Editing a minibinder against a Streptomyces lunaelactis carbohydrate kinase family protein

Target, possibly one domain of the protein: MTTRHGERPDRAAACLDPLAALRTPADPPCDVYLTGNVFLDIIFTGLDSAPVRGTESWARGMGSSPGGVANMATALARLGLRTSLAAAFGDDHYGEYCWDALEQGEGIDLSLSRTVPGWHSSVTVSMAYEGERTMVSHGHEAPAPATDTVPG

Starting binder, 66 residues: MEVEEEREGNTLTIRVKKDGEVIAELIINRRRFRSIRVFDSEAVRRDIDEVADEVMRILEEALRRQ

Predicted starting complex, target first:
């Protein structure tokens, strides 16, 4: 059964909000609540050759972004869903980068997340060559979220 | 992807599977509470955009049926 209200949704809001016709005042503040592990992804592209042991490949491009569960959070937020992520972030430059990129850059609600003192961020390096990805990851086991950090 | 539904009272639980692995769990309680839990797995990481699109489609369909 659909959400009932006495007004038609704004056409612009419906284009940007996939759930506009279904919303009610009783809805929770977010549409999606995610938990999982966040990585800093470092992505090399345009490699001049495949990576080979004992050699150096040159990448014509490099990017970085929050990865792991953050990829899903970002995808859902970009679809116009109000997205909440409950995750642990390192208390290093990588953790700060990921936090800011998700909150400021993607509008993701991090009120259920925390920065963990003394814990280093996980990192994945990704190398794309000829339509395939090779990845190397490093990280430490994250502390479990408190039981009251994710609704339901 | 495969979809399994379970209803218990006012709660509808939808489990999304890929290659036999549960990758997302959607919980709907009479259209007022929405919870989506996405499991961090290799299958999700490999095809993140496909998973996101399918989760969105399943959510919209489930909400229309309530």
């Amino acid at each position: 059964m659909t959400t009932r209200h006495g007004e038609r949704p704004d056409r612009a809001a419906a284009c940007l909000d996939p759930l506009a016709a279904l919303r009610t005042p009783a809805d929770p503040p977010c549409d999606v609540y995610l938990t999982g592990n966040v990585f800093l992804d470092i992505i090399f592209t345009g490699l001049d050759s495949a990576p080979v042991r004992g050699t150096e490949s040159w990448a014509r491009g490099m990017g970085s972004s929050p990865g792991g569960v953050a990829n899903m959070a970002t995808a859902l937020a970009r679809l116009g869903l109000r997205t909440s992520l409950a995750a642990a972030f390192g208390d290093d430059h990588y953790g700060e980068y990921c936090w800011d990129a998700l909150e400021q850059g993607e509008g993701i609600d991090l009120s259920l997340s925390r920065t963990v003192p003394g814990w280093h961020s996980s990192v994945t390096v990704s190398m794309a060559y000829e339509g395939e990805r090779t990845m190397v990851s490093h990280g430490h086991e994250a502390p479990a979220p408190a039981t009251d950090t994710v609704p339901g | 992807m495969e979809v399994e539904e379970e209803r218990e009272g006012n709660t509808l639980t939808i489990r999304v599977k890929k290659d036999g692995e549960v990758i997302a769990e959607l919980i709907i309680n009479r259209r007022r509470f929405r919870s989506i839990r996405v499991f961090d797995s290799e299958a999700v990481r490999r095809d993140i955009d496909e998973v996101a699109d399918e989760v969105m489609r399943i959510l919209e369909e489930a909400l229309r049926r309530q």

The site on the target included a strand from Val32 to Thr35, a helical surface bearing Val69, Met72, Leu76 and Leu79, a hydrophobic patch at Pro18, Leu19 and Leu22, and the acidic Asp27 and Asp31. Every structure and effect on binding here came from computation, not experiment.

Each candidate was made from the parent, the best design so far. The first parent, the starting binder, could not be placed reliably on the target, so its contacts were unknown.

Candidate 1 had threonine in place of Val44 and glutamine in place of Arg45, both in the binder's first helix. With these edits, predicted engagement with the target was roughly preserved. The binding mode stayed uncertain, and neither edit was kept.

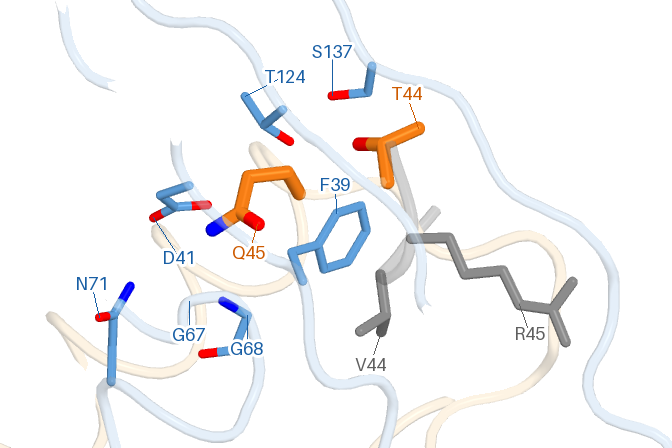
Binder Val44 to threonine and Arg45 to glutamine (old gray, new orange), with target residues including Phe39, Gly68 and Asn71 (blue). Dashes in these pictures mark polar contacts in a single prediction; the text counts only contacts that most of the models share.

Candidate 2 put alanine in place of Val38 in the fourth strand, tyrosine in place of Arg45, and glutamine in place of Arg64 in the second helix. The modelled complex was less stable, with no dependable structure to explain why.

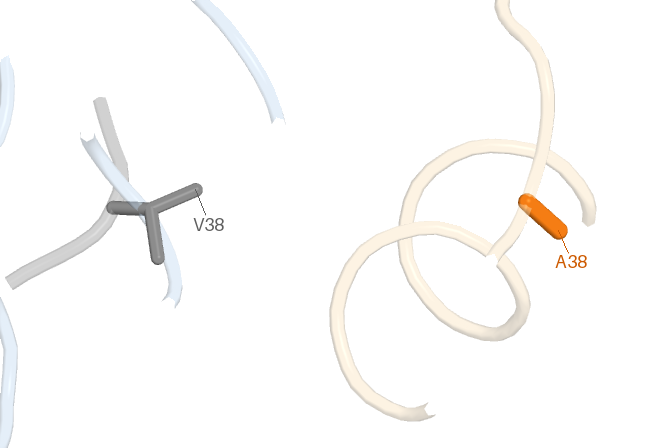
Binder Val38 to alanine, with no target residue close enough to draw.

Candidate 3 had tyrosine in place of Arg37 in the fourth strand and glutamine in place of Asp40 in the following loop. Relative to the parent, the predicted interaction was about as strong. Placement remained unresolved, and the parent stayed.

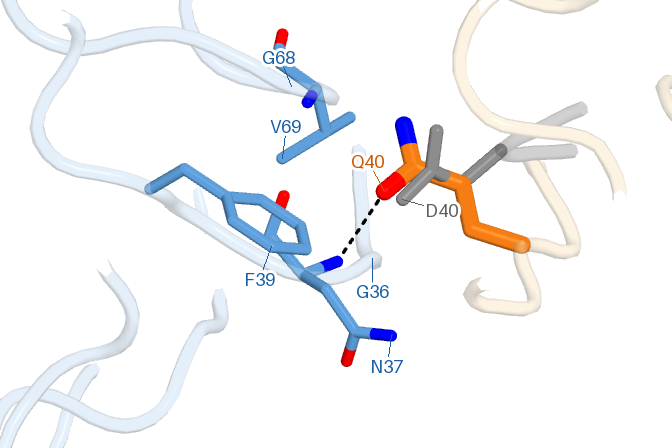
Binder Asp40 to glutamine, with target Asn37, Phe39 and Gly68.

Candidate 4 put isoleucine in place of Arg45, leucine in place of Glu60 and tryptophan in place of Arg65, making charged helical positions hydrophobic. Predicted engagement was impaired, and no trustworthy contacts emerged.

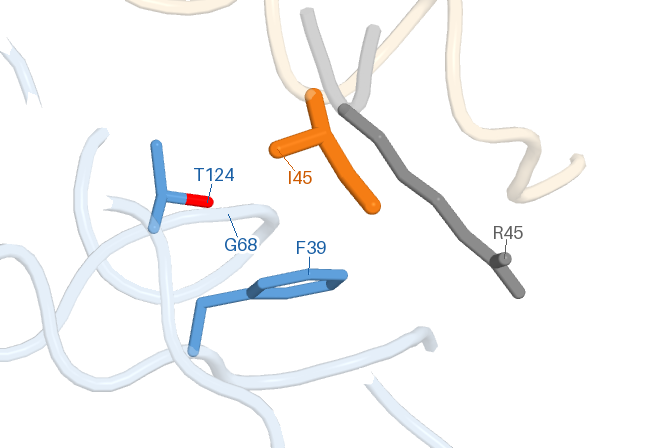
Binder Arg45 to isoleucine, with target Phe39, Gly68 and Thr124.

Candidate 5 had histidine in place of Arg32 and leucine in place of Phe33, early in the fourth strand. The complex was computed to be about as stable as before. Its geometry was still undefined, and the edits were dropped.

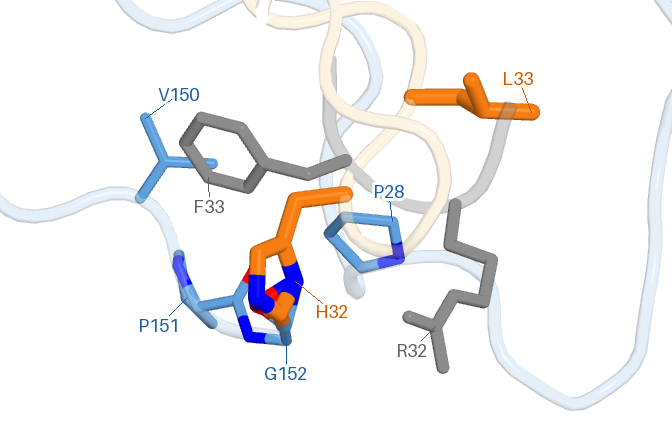
Binder Arg32 to histidine and Phe33 to leucine, with target Pro28 and Val150 to Gly152.

Candidate 6 put methionine in place of Arg37 and, in the second helix, glutamate in place of Leu59. The predicted interaction was weaker than the parent's, and the model was too uncertain to suggest a cause.

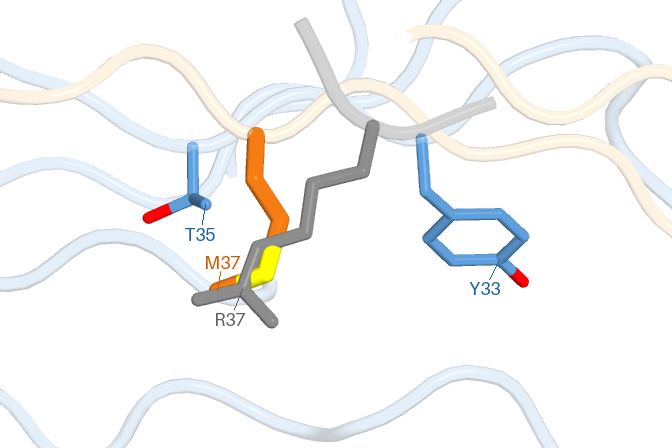
Binder Arg37 to methionine, with target Tyr33 and Thr35.

Candidate 7 had leucine in place of Arg45 and tryptophan in place of Arg64. Expected engagement was impaired. As in candidate 4, adding hydrophobic side chains to the helices did not settle the binder on the target.

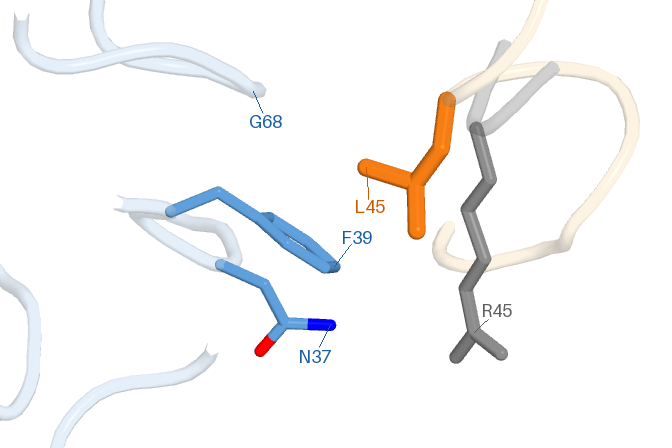
Binder Arg45 to leucine, with target Asn37, Phe39 and Gly68.

Candidate 8 put lysine in place of Phe33 in the fourth strand and isoleucine in place of Glu60 in the second helix. The modelled complex was far more stable, and this became the parent. The binder now had a defined position, with Ile60 against target Leu19 and Leu22 and Lys33 just grazing target Pro28. Isoleucine plausibly suited that leucine patch better than a carboxylate, which is costly to bury. However, neither edit was tested alone, and leucine at position 60 had not rescued candidate 4, so hydrophobicity there was no guarantee.

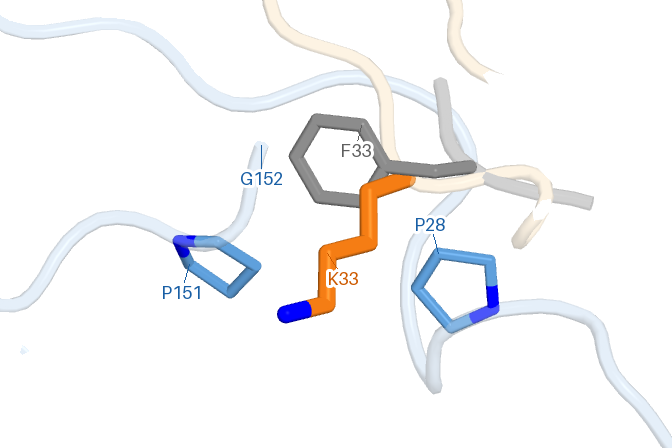
Binder Phe33 to lysine, with target Pro28, Pro151 and Gly152.

Candidate 9 had methionine in place of Val44, which brushed target Met72, and glutamine in place of Val55, which rested on target Leu76 from the second helix. Relative to the parent, the predicted interaction was far weaker. The defined placement was lost, perhaps because a polar amide fitted poorly against leucine, though the longer methionine could have contributed.

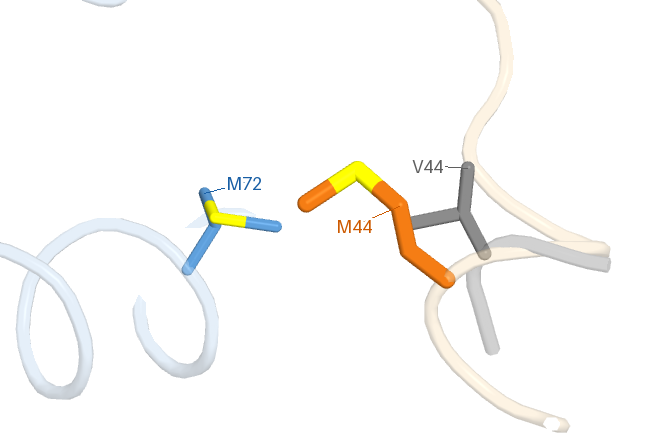
Binder Val44 to methionine, with target Met72.

Candidate 10 put phenylalanine in place of Ile48, alanine in place of Val51 and serine in place of Ala52, all in the second helix. Ile48 had met target Asn71 and Met72, Val51 target Met72, and Ala52 target Ala75. Predicted engagement was greatly impaired. No reliable arrangement survived, suggesting that this closely fitted face could not absorb the combined changes in size and polarity.

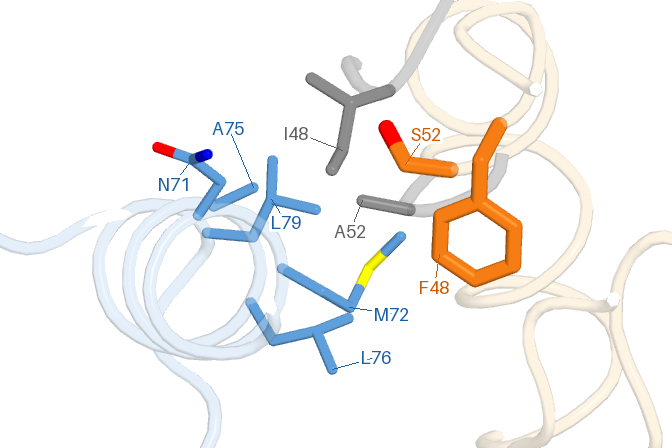
Binder Ile48 to phenylalanine and Ala52 to serine, with target Asn71, Met72 and Ala75.

Candidate 11 had glycine in place of Ser35, a fourth-strand residue that skimmed target Tyr33, and tryptophan in place of Met56, which reached from the second helix to target Pro18, Leu79 and Leu81. The modelled complex was less stable. Trp56 kept those neighbours and hydrogen bonded to the target's Leu79 backbone, while binder Arg37 gained a salt bridge to target Asp148. But binder Ile60 left target Leu22, and binder Arg34 lost its hydrogen bond to the target's Asp31 backbone. The bulky ring may have shifted the helix, or glycine may have loosened the strand.

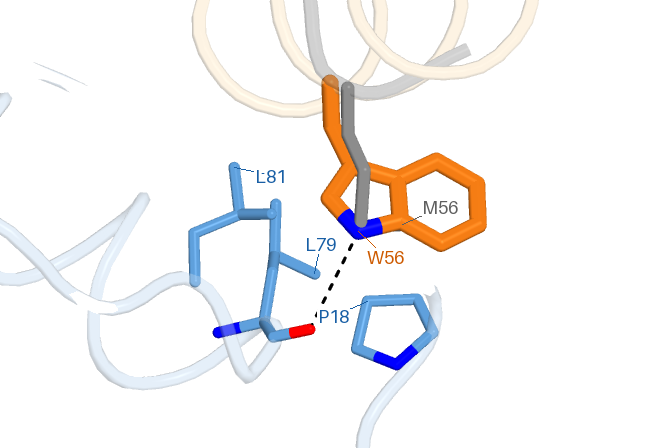
Binder Met56 to tryptophan, with target Pro18, Leu79 and Leu81.

Candidate 12 put serine in place of Arg32, aspartate in place of Arg34 and leucine in place of Asp53. In the fourth strand, Arg32 had bonded to the target's Leu22 backbone and formed a salt bridge with its Asp27, while Arg34 had touched target Pro28 and paired with target Asp31. Asp53, in the second helix, had scarcely reached target Leu79. The predicted interaction was far weaker than the parent's. The binder could no longer be placed, probably in part because the salt bridges were gone and a negative charge faced the acidic patch.

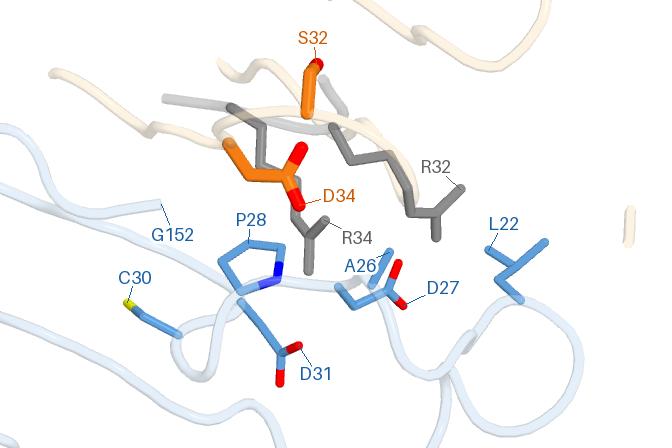
Binder Arg32 to serine and Arg34 to aspartate, with target Leu22, Asp27, Pro28 and Asp31.

Candidate 13 had histidine in place of Ser35, glutamate in place of Asp40 and leucine in place of Val44. Ser35 and Val44 had lightly touched target Tyr33 and Met72 respectively, and Asp40 had no steady partner. Predicted engagement was greatly enhanced, and this became the parent. His35 hydrogen bonded to target Thr35 and lay against it and target Val150. Glu40 reached target Phe39 and Gly68, while Leu44 still only grazed target Met72. Binder Ile36 and Val38 gained backbone hydrogen bonds with the target's Thr35 backbone, and Val38 also met target Val69. Longer strand pairing, supported by side chains with more reach, likely explained the gain, though no single edit could be credited.

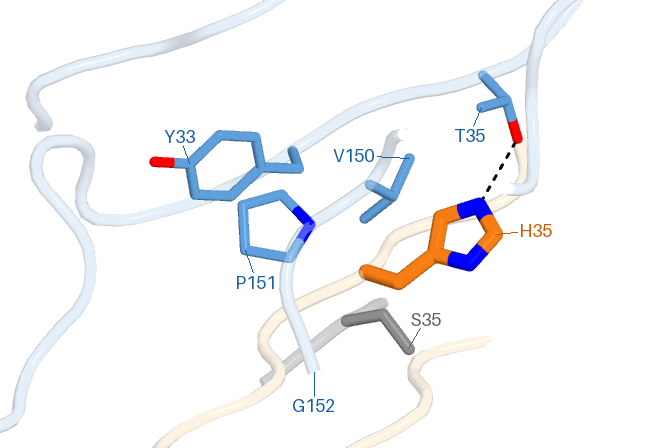
Binder Ser35 to histidine, with target Tyr33, Thr35 and Val150.

Candidate 14 put glutamate in place of Asn29, leucine in place of Val38 and leucine in place of Met56. Asn29, in the third strand, had no lasting target contact. Val38 had paired with target Thr35 and touched target Val69 and Met72, and Met56 had met target Pro18, Leu79 and Leu81. The modelled complex was far less stable. Both leucines retained the hydrophobic contacts, and binder Lys33 and Ala52 picked up target Tyr33 and Ala75 respectively, but binder Leu38 and His35 lost their hold on target Thr35. Leucine favors strands less than valine does and may have disturbed the pairing.

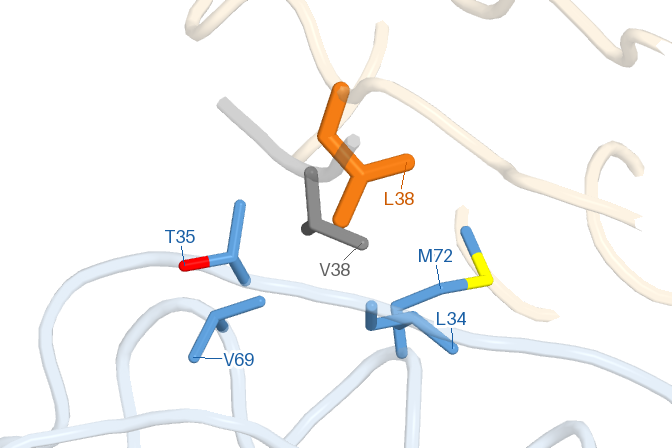
Binder Val38 to leucine, with target Leu34, Thr35, Val69 and Met72.

Candidate 15 had lysine in place of Glu8, a first-strand residue without a steady target partner, and leucine in place of Met56, which lay against target Pro18, Leu79 and Leu81. Relative to the parent, the predicted interaction was weaker. Leu56 held the same neighbours and binder Ala52 gained target Ala75, but binder Ile60 lost target Leu19. Flexible methionine may have seated the helix better, although the charge reversal could also have mattered. The milder loss suggested that Leu56 alone did not account for candidate 14.

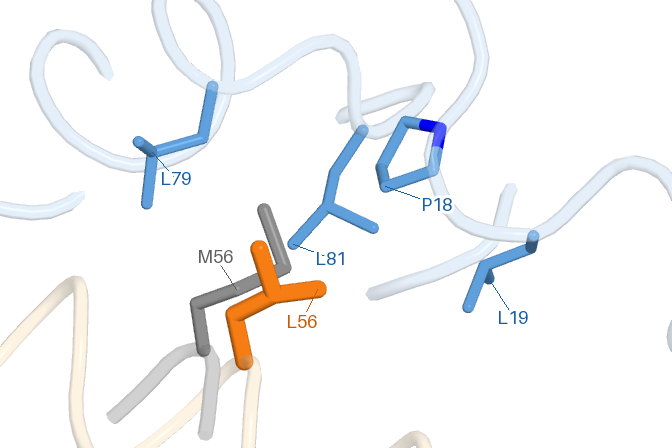
Binder Met56 to leucine, with target Pro18, Leu19, Leu79 and Leu81.

Candidate 16 put glutamate in place of Arg34, arginine in place of Glu40 and leucine in place of Val55. Arg34 had formed a salt bridge with target Asp27, touched target Asp31 and paired with the target's Tyr33 backbone. Glu40 had met target Phe39 and Gly68, and Val55 target Leu76. Predicted engagement was greatly impaired. Glu34 retained only target Asp31, Arg40 only target Phe39, and Leu55 merely brushed target Met72. Binder His35 and Ile36 also lost their hydrogen bonds to target Thr35. Repulsion at the acidic patch may have pried the strand away, though the other edits could share the blame.

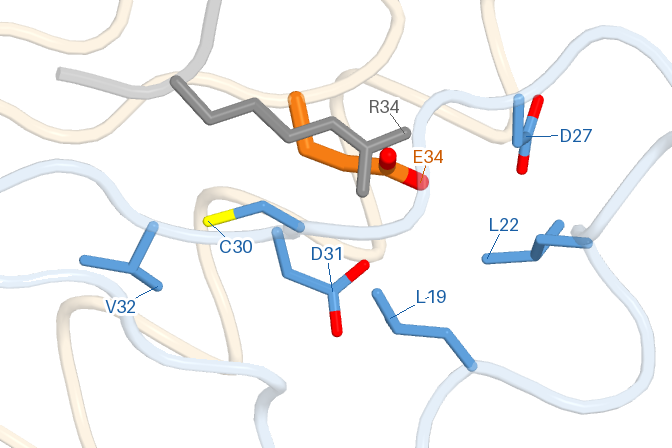
Binder Arg34 to glutamate, with target Asp27, Asp31 and Val32.

The best design was candidate 13, which differed from the start by Lys33, His35, Glu40, Leu44 and Ile60. It had a confidently modelled interface and was predicted to bind far better than the starting binder.

Final sequence: MEVEEEREGNTLTIRVKKDGEVIAELIINRRRKRHIRVFESEALRRDIDEVADEVMRILIEALRRQ

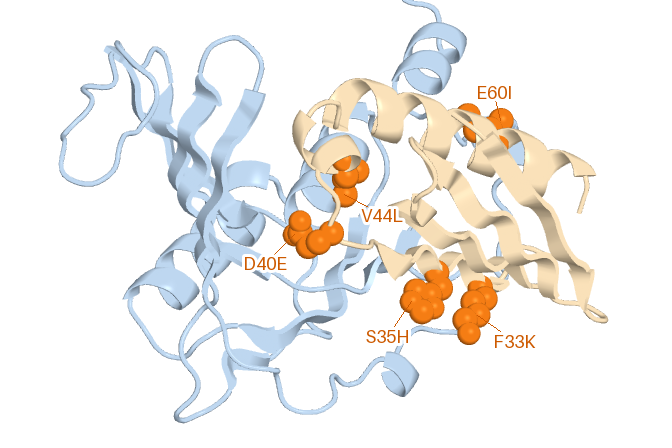
The final complex, with the target pale blue, the binder pale orange and side chains that differ from the start as orange spheres.

The predictions favored a binder whose fourth strand paired, through the backbones of Arg34, Ile36 and Val38, with target Tyr33 and Thr35. The preferred side chains were a positive one at 34 beside the target's aspartates, a hydrogen-bonding histidine at 35, a compact valine at 38, and glutamate at 40 reaching target Phe39. They also favored a hydrophobic face on the second helix: Ile48 and Val51 on target Met72, Val55 on target Leu76, flexible Met56 among target Pro18, Leu79 and Leu81, and Ile60 and Leu63 at the target's Leu19 and Leu22 patch. Judging from edits made only in combination, the things to avoid were a negative charge at binder position 34, glycine at 35, leucine at 38, tryptophan or leucine at 56, and polar or resized side chains at 48, 51, 52 and 55.